# Tuning a minibinder against a peptidase A2 domain

The target was a peptidase A2 domain-containing protein from the TACK group, possibly a single domain of it.

Target sequence: MKCTLELADEYEYLKEDYVEPYPVVSIRLHRRELKGVIAVNALVDTGFDGALILSRSLGDYISRYVEPDGFEELDAAWIGIPCDVYVVNVQIDGRWFRVKSYLPRAGDLGTIVGRILLNKVYICLRGPERKLYFAKTPPSKSRR

Starting binder: MRTIEVGDYKVEVDDSIFENSDNDYYVVDDPEYEDGKLYFDLYLFDENETDIEADKKEVVVEV

Nothing was measured in the lab: every structure and effect was computed.

## The strand pairing and its flanks

Mutant S21Y+I52V showed enhanced predicted binding and became the parent, the design on which further changes were made. Binder position 21 had no lasting target contact before or after, and Val52 kept the backbone hydrogen bond of Ile52 with target Arg98. The gain may have been indirect, since binder Asp22 acquired a salt bridge to that arginine.

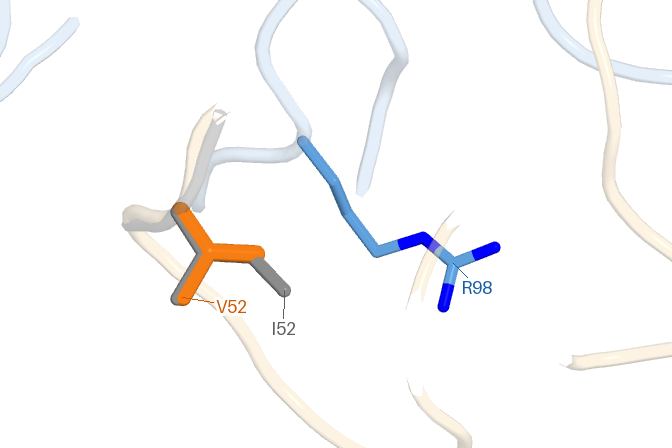
I52V beside target Arg98, with the old side chain gray, the new one orange and the target blue. Throughout, dashed lines are the polar contacts of just the one model drawn; the description keeps to bonds found in a majority of the models.

When Y25F+E53Q+A54T was introduced, predicted binding weakened. Binder Gln53 lacked the salt bridge to target Arg95 and took over the backbone bond with target Trp96 from position 54, suggesting that the strand had slipped. Binder Phe25 traded target Arg31 for Val87.

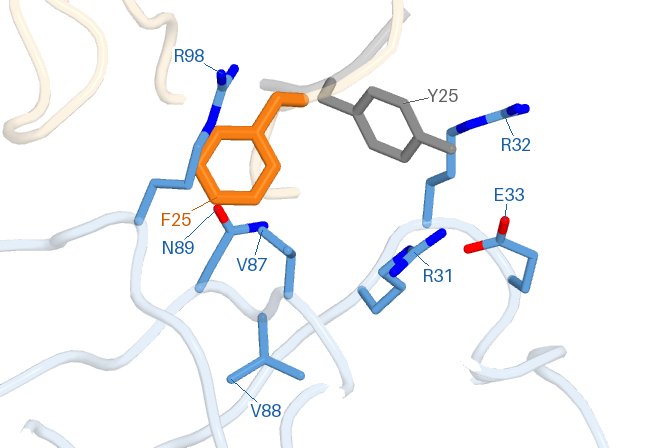
Y25F near target Arg31, Val87 and Arg98.

As a result of V52F+A54D, much predicted affinity was lost. Binder Val52 and Ala54 had paired with the backbone of target Arg98 and Trp96. The mutant could not be placed reliably, so crowding by phenylalanine or an unwelcome charge beside the tryptophan remained guesses.

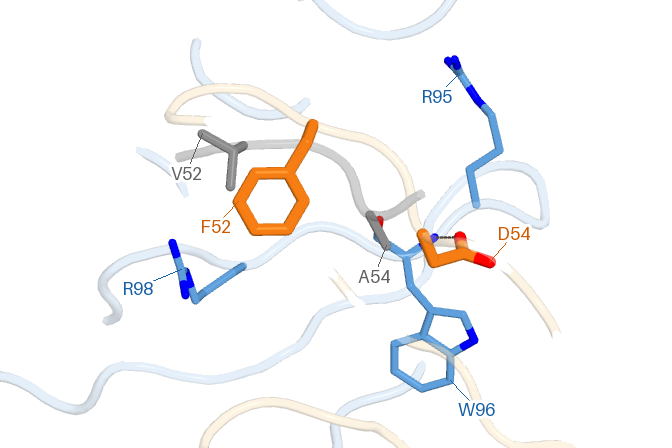
V52F+A54D with target Arg95, Trp96 and Arg98.

Once the binder underwent D24S+E53Y, its complex was expected to form far less readily. Binder Asp24 and Glu53 had formed salt bridges with target Arg32 and Arg95, respectively, which neutral replacements could not supply. No dependable binding geometry emerged.

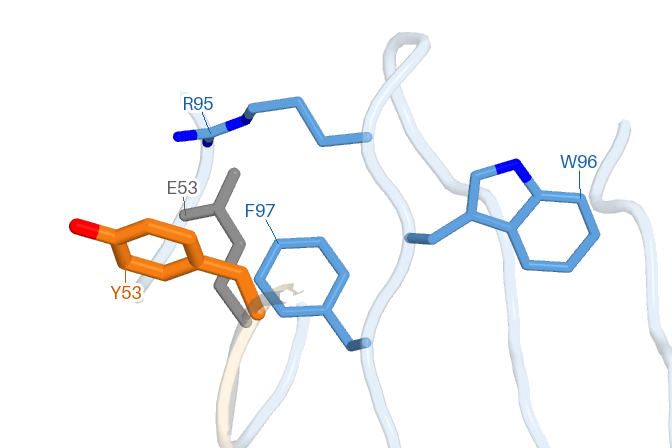
E53Y with target Arg95, Trp96 and Phe97.

The binder was modified through T50D+E53N, and its predicted affinity fell sharply. Binder Thr50 had rested against target Val87, whereas Asp50 only grazed target Arg98. Binder Asn53 still met target Phe97 but, being shorter than glutamate and uncharged, no longer engaged target Arg95.

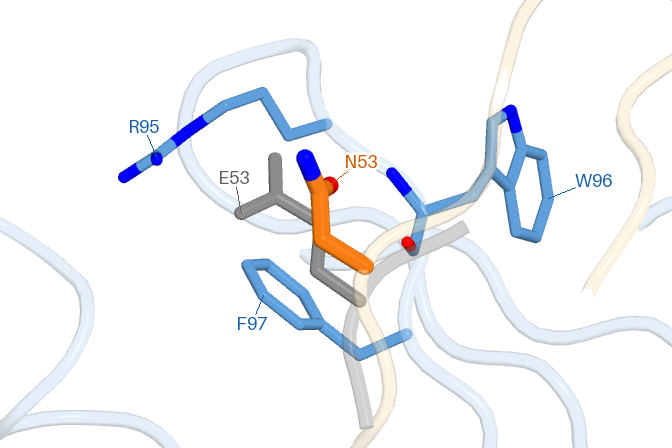
E53N beside target Arg95 and Phe97.

## Around target Trp96 and along its strand

Mutant Y43W+F45L had diminished predicted binding. Binder Trp43 kept target Trp96 and added Arg95. However, binder Phe45 had spanned target Asn89, Trp96, Phe97 and Arg98, while Leu45 reached only the last. A broad ring probably covered this surface better than a smaller, branched side chain.

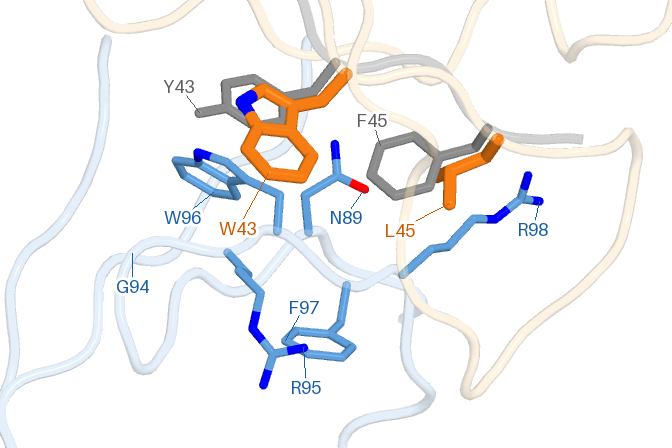
Y43W+F45L against target Asn89 and Arg95 through Arg98.

When N48K+V52T+E53M entered the parent, modelled binding weakened. Binder Thr52 retained its backbone bond, and Lys48 lost a marginal contact with target Arg98. Binder Met53 still lay against target Arg95 and Phe97 but formed no salt bridge, suggesting that packing alone did not replace the charge.

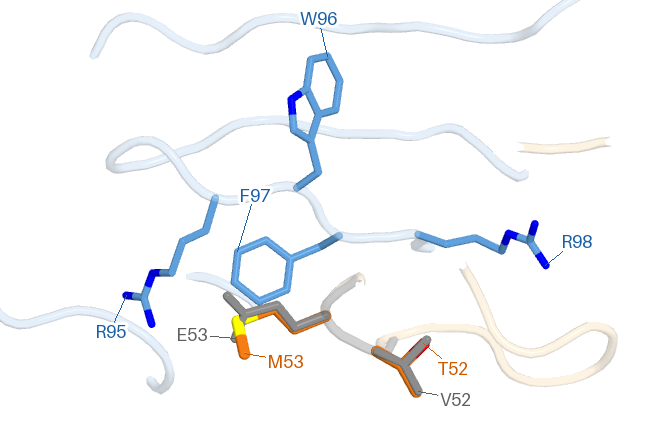
V52T+E53M along target Arg95 through Arg98.

With D29E+D51E+A54I, much computed affinity was lost, and no trustworthy complex emerged. Binder Asp29 had bonded to target Arg28, Gln91 and Trp96, binder Asp51 had met target Arg98 and Ile116, and binder Ala54 had sat against the tryptophan. Charge was conserved but each side chain grew, so fit was a plausible problem.

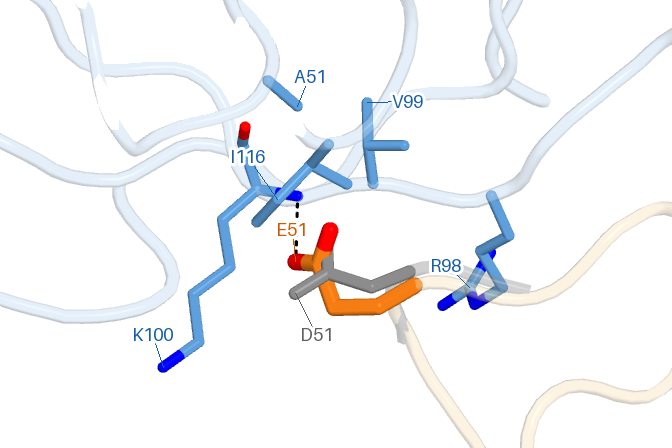
D51E near target Arg98, Lys100 and Ile116.

After the binder underwent Y26T+Y43V+D51W, its complex was predicted to form much less readily, with no reliable arrangement. Binder Tyr26 had merely brushed target His30. Likelier causes were removing the Tyr43 ring from target Trp96 or placing a bulky residue beside target Ile116.

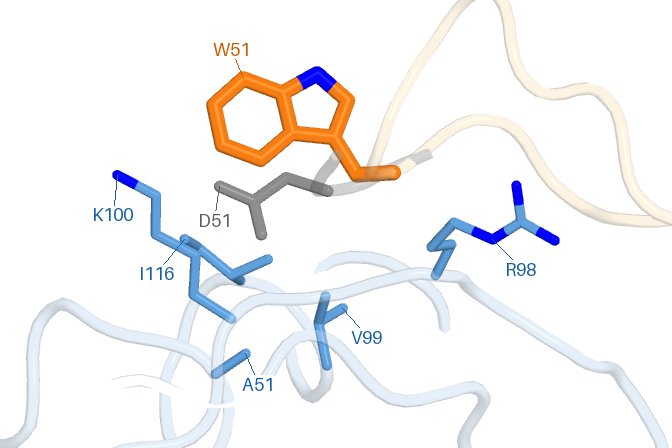
D51W near target Arg98, Lys100 and Ile116.

## The binder loops near target Asn89 and Arg98

The parent was altered through Y25W+N48G+K56P, and its predicted affinity rose, making this the new parent. Like Tyr25, binder Trp25 lay against target Arg31 and Arg98, but it also reached target Val87 and hydrogen-bonded to Asn89. Binder positions 48 and 56 made little or no contact either way, so the larger ring was the likeliest contributor, though it was not tested alone.

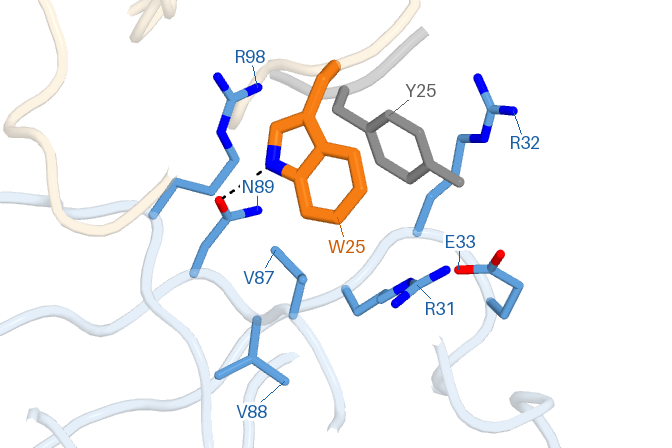
Y25W among target Arg31, Val87, Asn89 and Arg98.

Mutant D30N+D46I showed enhanced computed binding and became the parent. Binder position 30 still lacked a lasting contact, and Ile46 kept the backbone bond to target Arg98. The contacts did not explain the gain.

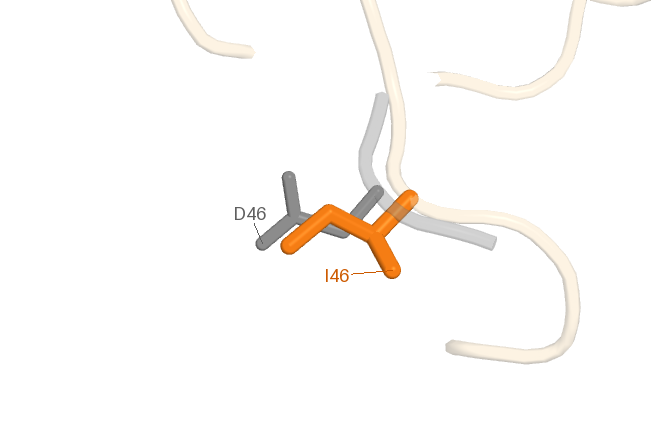
D46I, with no target residue near enough to draw.

When W25Y+V52F was introduced, predicted binding weakened greatly and the binder shifted. Its Tyr25 lost steady contact, while Phe52 paired with the backbone of target Trp96, leaving target Arg98 to binder Thr50. The phenylalanine packed widely, but apparently at the cost of the original strand alignment.

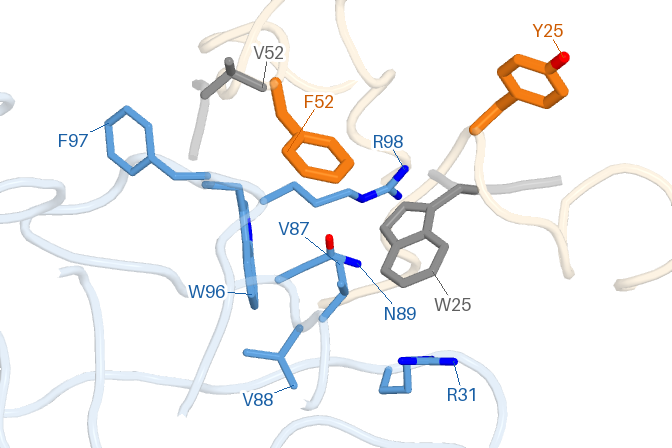
W25Y+V52F with target Arg31, Asn89, Trp96 and Arg98.

As a result of W25Y+V52A, predicted affinity was lost. Binder Ala52 preserved the backbone pairing, and Tyr25 hydrogen-bonded to target Arg31 and Val87, but lacked tryptophan's bond to target Asn89 and its packing against Val87 and Val88. This mutant differed from the previous one only at position 52, so phenylalanine there accounted for that steeper drop.

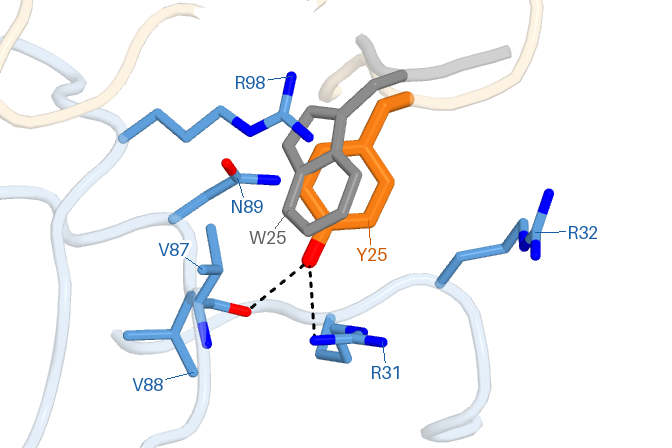
W25Y near target Arg31, Val87, Val88 and Asn89.

Once the binder underwent F45Q+I46Y, its complex was expected to form far less readily. Binder Tyr46 kept the backbone bond to target Arg98, but Gln45 gave up target Asn89 and Phe97, and binder Trp25 lost its hydrogen bond. This again suggested a need for the ring at position 45.

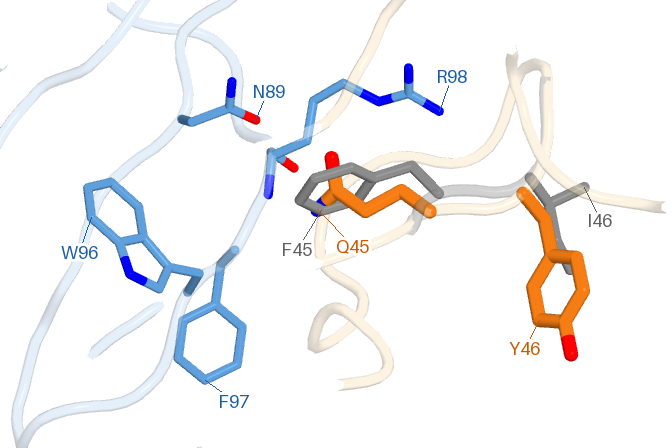
F45Q+I46Y with target Asn89, Phe97 and Arg98.

## The edges near target Arg28 and Ile116

The binder was modified through V27E+Y43M+V52W, and its computed affinity fell steeply, leaving no credible placement. Binder Val27 had nestled against target His30, Asn89 and Trp96, where a charge might be costly to bury. Losing the binder's Tyr43 ring or enlarging Val52 could also have contributed.

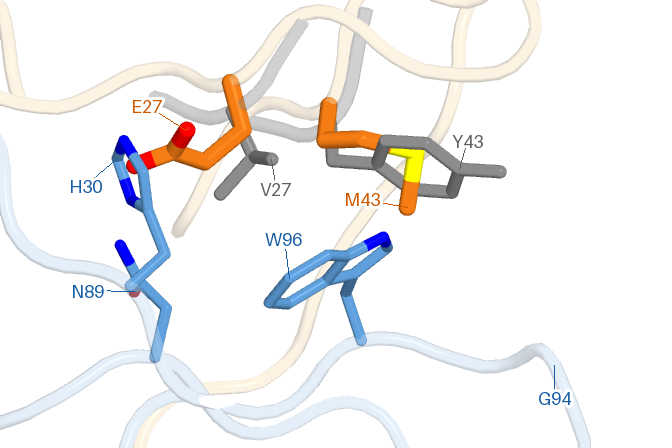
V27E+Y43M overlaid on the parent's pose, near target His30, Asn89 and Trp96.

Mutant D51S+E53M had diminished predicted binding. Binder Ser51 kept its backbone pairing but lost the hydrogen bond to target Lys100 and the contact with Ile116. Binder Met53 again lacked the salt bridge to target Arg95. Either loss could have mattered.

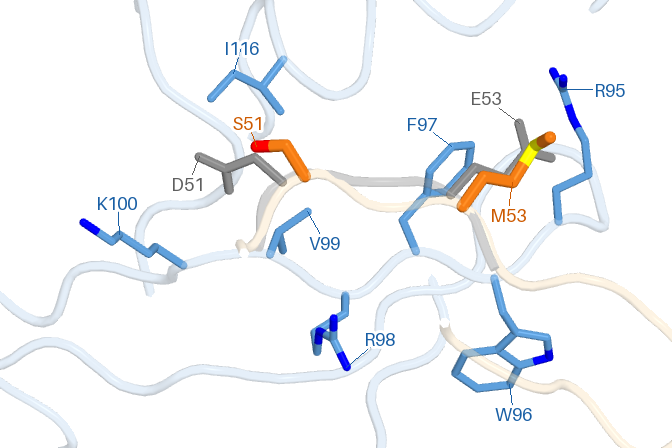
D51S+E53M with target Arg95, Lys100 and Ile116.

When V27I+D29S+D51F entered the parent, modelled binding weakened markedly. Binder Ile27 kept valine's partners, but Ser29 let go of target Arg28, Gln91 and Trp96. Binder Phe51 leaned on target Val99, Lys100 and Ile116 without aspartate's hydrogen bonds. The added hydrophobic surface seemingly could not repay these polar losses.

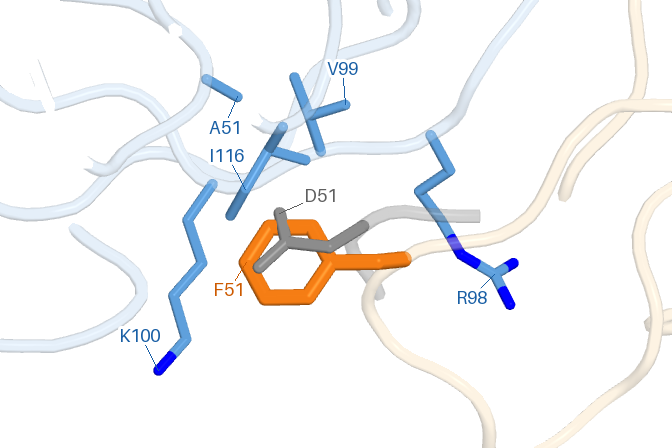
D51F against target Val99, Lys100 and Ile116.

With F45G+I46W+D51L, much predicted affinity was lost, and the binder adopted a different position. Its Gly45 made no lasting contact, Trp46 met target Tyr61 and Arg64, and Leu51 met that same arginine. Removing the binder's Phe45 and Asp51 together probably undermined the original interface.

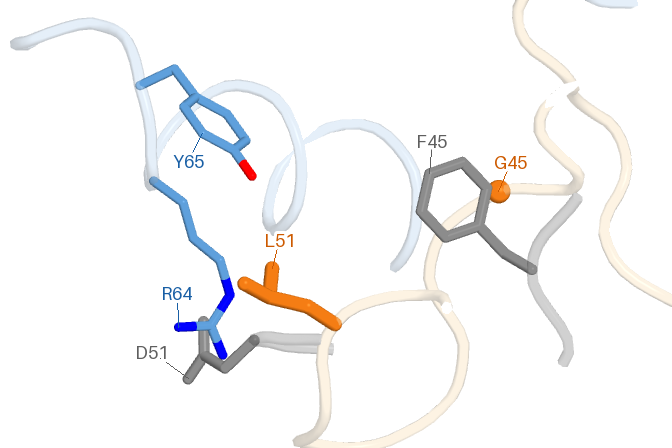
F45G+D51L near target Arg64 and Tyr65, with the parent overlaid on the new pose.

## The whole interface

The best design carried S21Y+Y25W+D30N+D46I+N48G+I52V+K56P and was predicted to bind far better than the start, with a confidently modelled interface.

Final binder: MRTIEVGDYKVEVDDSIFENYDNDWYVVDNPEYEDGKLYFDLYLFIEGETDVEADPKEVVVEV

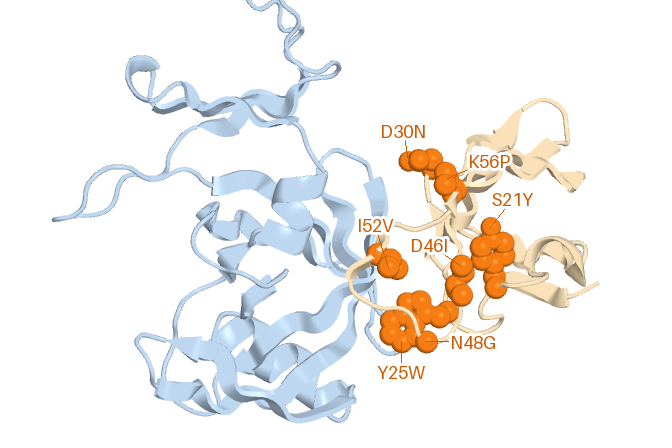
The final complex, with the target pale blue, the binder pale orange and changed side chains as orange spheres.

The predictions favored a binder whose residues 51 to 54 paired with the target backbone at Trp96 and Arg98, with modest side chains at Val52 and Ala54. Beside that strand, they favored broad rings at binder Trp25 and Phe45 over target Asn89 and Arg98, with binder Val27 and Tyr43 covering target Trp96. Acids suited sites with a specific partner: binder Asp29 with target Arg28, Asp51 with the backbone of target Lys100, and Glu53 with target Arg95.

The predictions disfavored mutants that replaced those acids, shrank the rings or put bulky aromatics at binder positions 51 or 52. Because the changes came in groups, most of these single-position preferences remained inferences.